The starting design is a nanobody (VHH) that sits with all three CDRs against its target, the acylphosphatase (acyP) of Lacticaseibacillus paracasei.

Target sequence: MVKLAKQIVVRGRVQGVGFRWATKMIADNLDISGTIENRSDGSVFIQAAGEPLNLAKFVAKVKAGPNPYANVSTYEEQPLEDVPNFRGFQVTG

Starting design: QVQLVESGGGVVQPGRSLRLSCAASGFTFSSYEMGWYRQAPGKQRELVASISDSGGYTNYADSVKGRFTISRDNSKNTMYLQMNSLKPEDTAVYYCARDLFYSEPGYSDYWGQGTQVTVSS

A model of the two together, with the target as the first chain:
């Protein structure tokens, strides 16, 4: 099974709006593993790994805002070369 | 299990203030973003204010900006809504909610029982 992994940073109306838990629900439904955390600068940091098609769907849903209250104004990603052994998708901070 | 208990509602005159409290138990409160919703008779439930798990980021509906203040005390597992300059259109049942703003099949929201706020001259 080929997996890809990405680091993602999103900014906008992304904290205090249920972003992390809505994103976890999407990740669990798409069999995406990784982590998500709020950063002190107001951004949300994500590490996500999964099959290429499902990861692409996950990214599209994150960019669109995972719930009606979120608004993603900037989206940045980088590939992860070495995929950590994530246990499901976890809200870490 | 997960419990959210609202208090602090009442009947007040326009221009007055109320402070709502939401006591939470049955989950790690400090890990969840929280919100206040309201529902007036014959209307859909609407988000009034929300707050990040640390309390550092807050959001407000336009209709309450500058008048309402959401806060939380994670050491007491309690969220608050300070409602100043109350107007008749603020009349509603107010609910506190855990960070479950999103609905999908198999996903559930956790809501309190609600507390009535009535603003009437």
């Amino acid at each position: 099974m080929v997996k890809l992994a990405k680091q993602i940073v999103v900014r906008g109306r992304v904290q205090g709006v249920g972003f992390r838990w809505a994103t976890k629900m999407i990740a669990d439904n798409l069999d995406i593993s990784g982590t998500i955390e709020n950063r002190s600068d107001g951004s949300v940091f994500i590490q996500a790994a999964g099959e290429p098609l499902n990861l692409a769907k996950f990214v599209a849903k994150v960019k669109a805002g995972p719930n009606p209250y979120a608004n993603v104004s900037t989206y940045e990603e980088q590939p992860l070369e070495d995929v950590p052994n994530f246990r499901g998708f976890q809200v870490t901070g | 299990q997960v419990q959210l208990v609202e208090s602090g509602g009442g009947v007040v005159q326009p221009g007055r203030s109320l402070r709502l409290s939401c006591a939470a138990s049955g989950f790690t409160f400090s890990s969840y973003e929280m919100g206040w919703y309201r529902q007036a008779p014959g209307k859909q439930r609407e988000l009034v204010a929300s707050i990040s798990d640390s309390g550092g980021y807050t959001n407000y509906a336009d209709s309450v900006k500058g008048r309402f203040t959401i806060s939380r005390d994670n050491s007491k597992n309690t969220m608050y809504l300070q409602m100043n300059s109350l107007k008749p259109e603020d009349t509603a049942v107010y609910y506190c909610a855990r960070d479950l703003f999103y609905s999908e099949p198999g996903y559930s929201d956790y809501w309190g029982q609600g507390t009535q706020v009535t603003v009437s001259s």

Numbering is sequential along each chain, not an antibody scheme. Binder Glu33 (CDR1) and Ser50 and Asn59 (CDR2) hydrogen-bond to the backbone of the target's Gly16–Gly18 loop, while Glu33 and Asp53 form salt bridges with target Arg20. Binder Tyr57 rests on target Gln15 and Gly42. CDR3 covers the target helix bearing Trp21, Ala22 and Met25, and the Asn67–Tyr69 loop. All structures, contacts and outcomes here are computed rather than measured.

## Step 1: E33D, N59E

Binder Glu33 engages the target's glycine loop, Arg20 and Asn38; Asn59 bonds to the target's Gly16 backbone. The variant is predicted to bind about as well as the start, which remains the incumbent (the best design so far). The shorter Asp33 keeps the salt bridge but hydrogen-bonds only to target Gly18. Glu59 lies against target Arg13 and Val17, and added CDR3 contacts may offset the lost bonds.

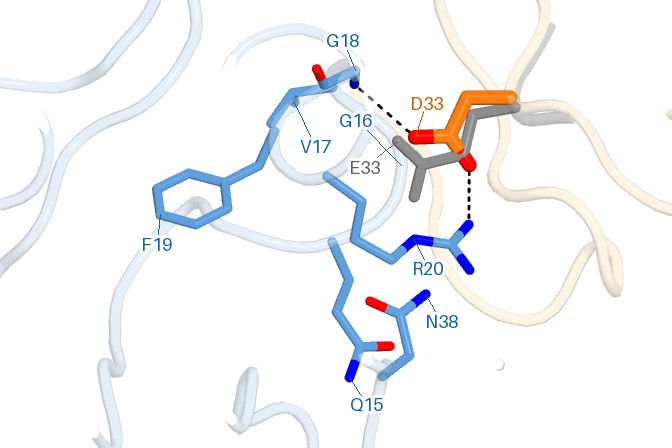
E33D beside target Gly16–Arg20 and Asn38, with the old side chain gray, the new one orange and target residues blue. In every panel, a dashed line is a polar contact in that particular model; the text counts only contacts that most of the models share.

## Step 2: D99H, G106I

In CDR3, Asp99 rests on target Trp21, while Gly106 has no consistent partner. Predicted affinity is lower than the incumbent's, and both mutations are dropped. The variant cannot be placed reliably on the target. Either larger side chain might distort CDR3, but no contacts are available to test this.

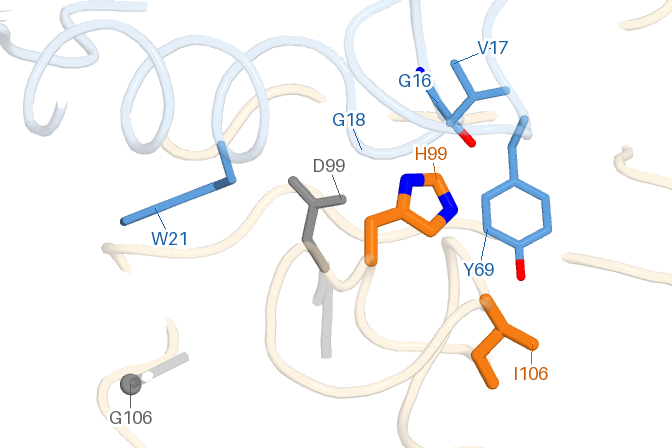
D99H and G106I with target Gly16–Gly18, Trp21 and Tyr69.

## Step 3: E33H, Y57S

Binder Glu33 pairs with target Arg20 and the glycine loop; Tyr57 hydrogen-bonds to the target backbone at Ser40 and Gly42. With these mutations, modelled affinity falls and the incumbent stays. No dependable pose emerges. Losing the carboxylate, the tyrosine's reach, or both could be responsible.

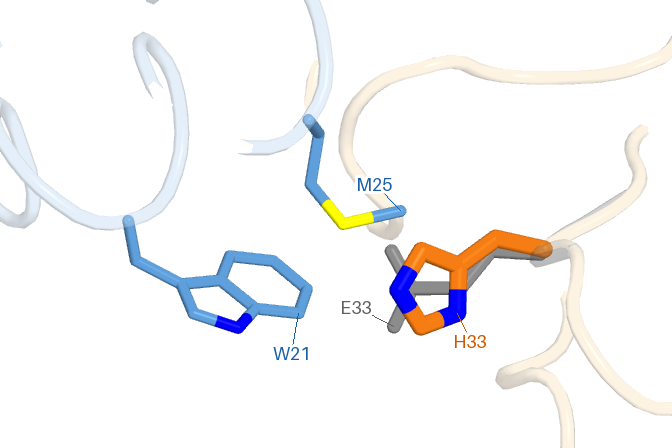
E33H near target Trp21 and Met25, with the old binder laid onto the new pose.

## Step 4: E33D, Y107W

The acid facing the target's glycine loop is shortened again, and binder Tyr107, on target Met25, is enlarged. This variant is predicted to bind better and becomes the incumbent. Asp33 bonds to the target backbone at Gly16, Val17 and Gly18 and keeps the Arg20 salt bridge, while Trp107 stays on Met25. A snug carboxylate or a broader ring against methionine may help; neither is tested alone.

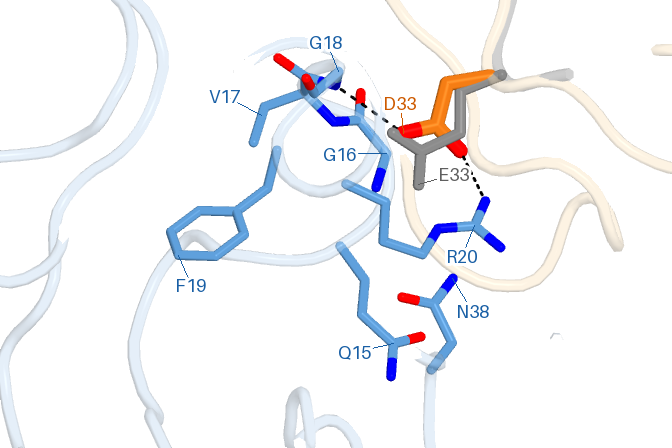
E33D against target Gly16–Arg20 and Asn38.

## Step 5: F101T, W107Y

Binder Phe101 grazes target Tyr69, and Trp107 covers target Met25. Computed affinity is similar to that of the incumbent, which is retained. Thr101 remains marginal, while Tyr107 moves onto target Ala22 and Asn67 and bonds to the Pro66 backbone. These contacts may compensate for leaving Met25.

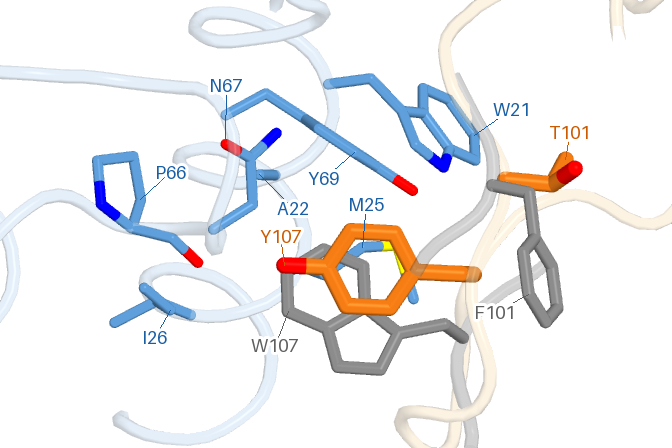
W107Y and F101T with target Ala22, Met25, Pro66, Asn67 and Tyr69.

## Step 6: S31R, R98K

Ser31 in CDR1 only brushes target Arg20 and Trp21; Arg98, at the base of CDR3, makes no stable contact. With both mutations, predicted affinity climbs, and the pair is carried forward. Arg31 bonds through its own backbone to target Trp21 and reaches the backbone of target Val91. Lys98 stays out of contact, so Arg31 is the likelier contributor, although an indirect effect remains possible.

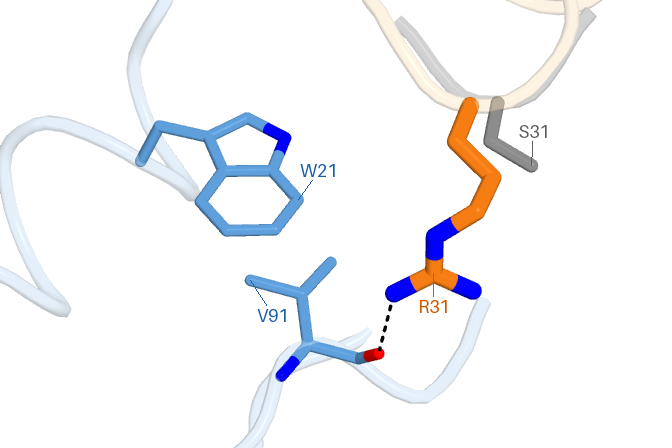
S31R with target Trp21 and Val91.

## Step 7: Y102T

Binder Tyr102 lies across target Asn67, Pro68 and Tyr69. The Y102T variant is expected to bind worse and is discarded. Thr102 trades that packing for a hydrogen bond to the target's Pro66 backbone. Despite gains elsewhere, binder Asp33 loses its bond to target Gly16, and binder Asp99 leaves target Trp21. The small, branched side chain may change how CDR3 sits.

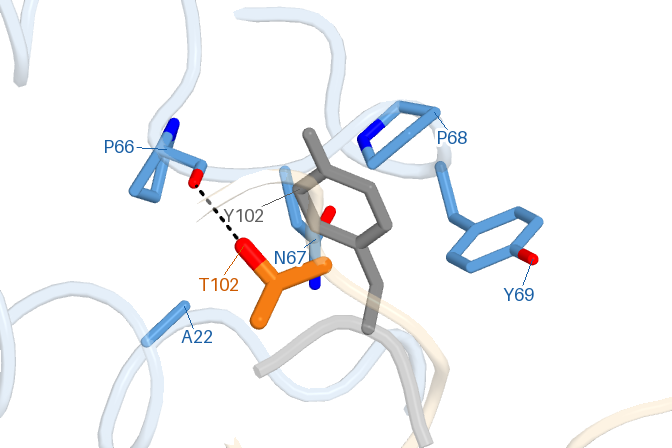
Y102T beside target Ala22 and Pro66–Tyr69.

## Step 8: P105T, S108T

Neither Pro105 nor Ser108 in CDR3 touches the target consistently. The variant's predicted affinity is similar, leaving the incumbent unchanged. Neither threonine finds a partner, though binder Ser52 now meets target Gln15. Their peripheral location probably explains the tolerance.

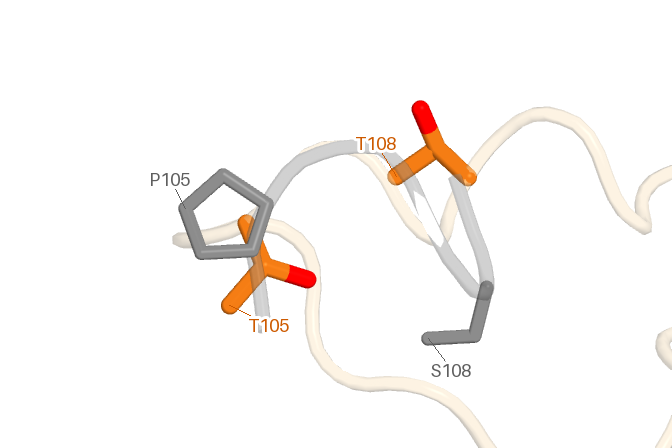
P105T and S108T, with no target residue near enough to draw.

## Step 9: R31D, K98R, W107Y

Binder Arg31 bonds to target Trp21 and Val91, Lys98 has no regular partner, and Trp107 rests on target Met25. When all three change, computed affinity drops, and the variant is set aside. Asp31 only skims target Arg20 and Trp21, Arg98 remains unengaged, and Tyr107 retains Met25. The lost bonds at position 31 are a plausible cause, though not isolated.

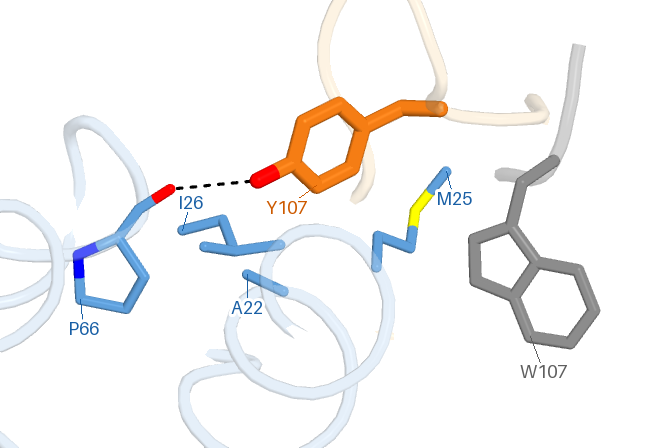
W107Y near target Ala22, Met25, Ile26 and Pro66, with the old binder laid onto the new pose.

## Step 10: Y102P, S103Y, W107Y

Binder Tyr102 spans target Asn67–Tyr69, Ser103 lacks a lasting contact, and Trp107 meets target Met25. This variant is predicted to bind about equally well and is not adopted. Pro102 sits on target Pro68 and Tyr69, while Tyr103 covers target Asn67 and Pro68 and bonds to the Pro66 and Asn67 backbone. Tyr107 disengages. The new ring at 103 may stand in for the one removed next door.

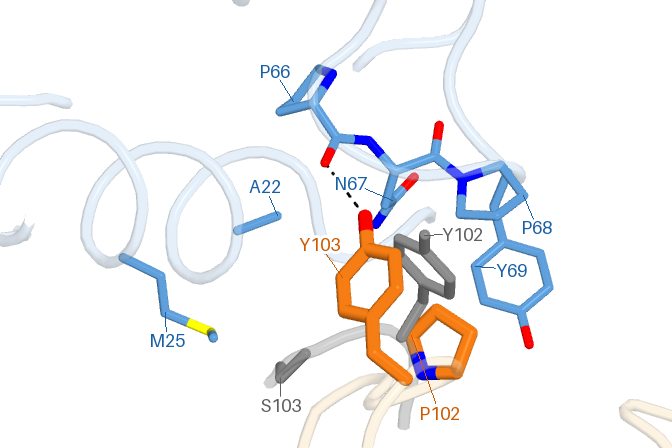
Y102P and S103Y with target Pro66–Tyr69.

## Step 11: F101Y

In the incumbent, Phe101 has no persistent target contact. Predicted affinity is slightly higher with F101Y, which is kept. Tyr101 settles against target Ala22, Met25 and Asn67. The added hydroxyl may suit this partly polar surface, although it makes no evident hydrogen bond.

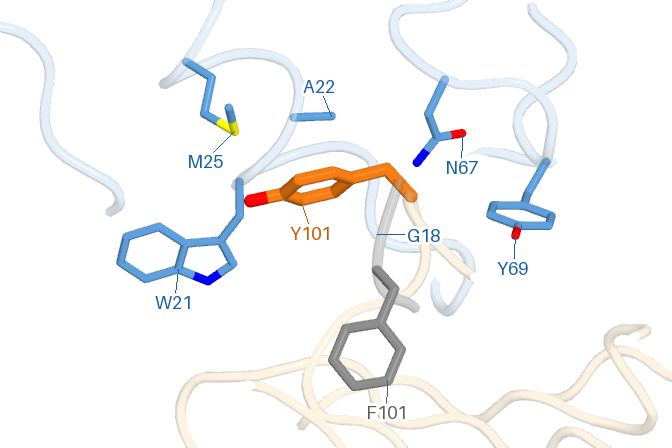
F101Y with target Ala22, Met25 and Asn67, the old binder laid onto the new pose.

## Step 12: R31S, Y101T, W107Y

Binder Arg31 holds target Trp21 and Val91; Tyr101 touches target Ala22, Met25 and Asn67, sharing Met25 with Trp107. With the three mutations, modelled affinity slips slightly, so the incumbent stands. Ser31 makes only glancing contact, Thr101 bonds through its backbone to target Tyr69, and Tyr107 keeps Met25. The smaller side chains probably bury less of the helix.

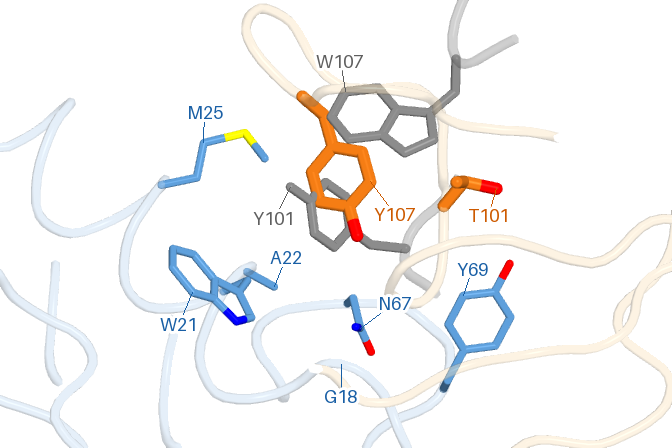
Y101T and W107Y with target Ala22, Met25, Asn67 and Tyr69.

## Step 13: Y102T, S103P, W107Y

Binder Tyr102 now just grazes target Tyr69, Ser103 is unengaged, and Trp107 lies on target Met25. The variant is predicted to bind worse and is dropped. Thr102 contacts target Asn67 and Pro68, Pro103 brushes target Tyr69, and Tyr107 retains Met25. Binder Arg31 loses its backbone bond to target Trp21, but other hydrogen bonds appear, so the contacts do not readily explain the decline.

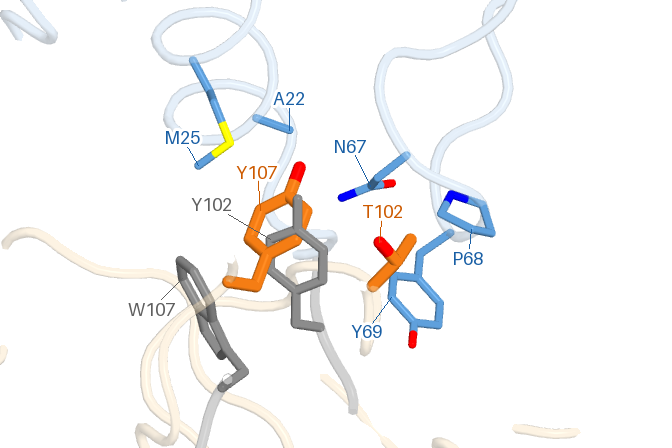
W107Y and Y102T near target Met25 and Asn67–Tyr69, with the old binder laid onto the new pose.

## Step 14: Y101F, W107Y

Binder Tyr101 and Trp107 share target Met25, with Tyr101 also meeting target Ala22 and Asn67. Computed affinity is slightly lower than the incumbent's, and neither mutation is kept. Phe101 only skims target Tyr69, and Tyr107 loses regular contact. The decline is consistent with undoing step 11, so it need not reflect position 107.

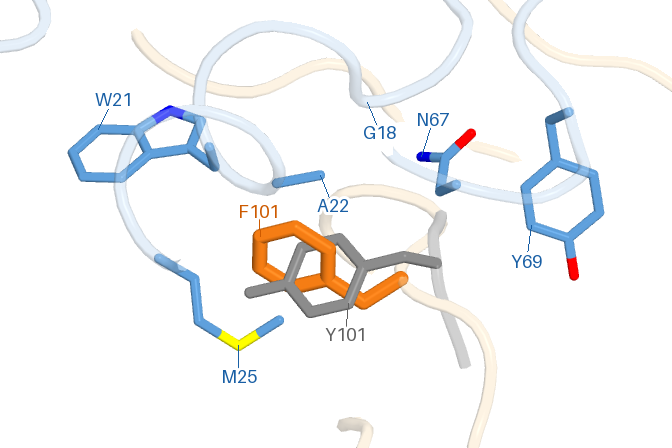
Y101F with target Ala22, Met25, Asn67 and Tyr69.

## Final design

The best design carries S31R, E33D, R98K, F101Y and Y107W. It is predicted to bind far better than the start, with moderate confidence in the modelled interface.

Final sequence: QVQLVESGGGVVQPGRSLRLSCAASGFTFSRYDMGWYRQAPGKQRELVASISDSGGYTNYADSVKGRFTISRDNSKNTMYLQMNSLKPEDTAVYYCAKDLYYSEPGWSDYWGQGTQVTVSS

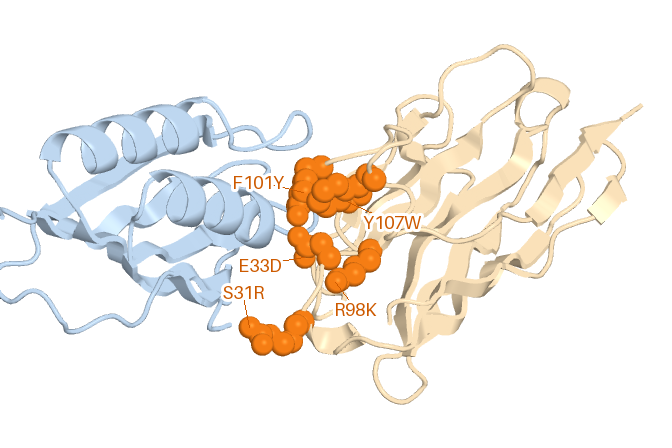
The final complex, with the target pale blue, the binder pale orange and side chains that differ from the start as orange spheres.

## What the predictions favor

The predictions favor a carboxylate at binder position 33, facing the target's Gly16–Gly18 backbone and sharing target Arg20 with binder Asp53. Aspartate serves, though its advantage over glutamate is not isolated. Designs with arginine at 31, long enough to reach target Val91, fare better than those with serine or aspartate. Binder Tyr57 bridges target Gln15 and the Ser40–Gly42 loop, while binder Tyr37, Leu47 and Leu100, never varied, surround target Tyr69.

On the target helix, binder Tyr32 and Asp99 contact Trp21, and aromatics at binder positions 101 and 107 cover Met25. Tyrosine is slightly preferred to phenylalanine at 101. The case for tryptophan at 107 is weaker, since some variants with tyrosine hold their predicted affinity. Positions 105 and 108 tolerate threonine.

The predictions disfavor threonine at binder position 102, although proline is tolerated there in a variant carrying Tyr103. They also argue against combining E33H with Y57S, or D99H with G106I.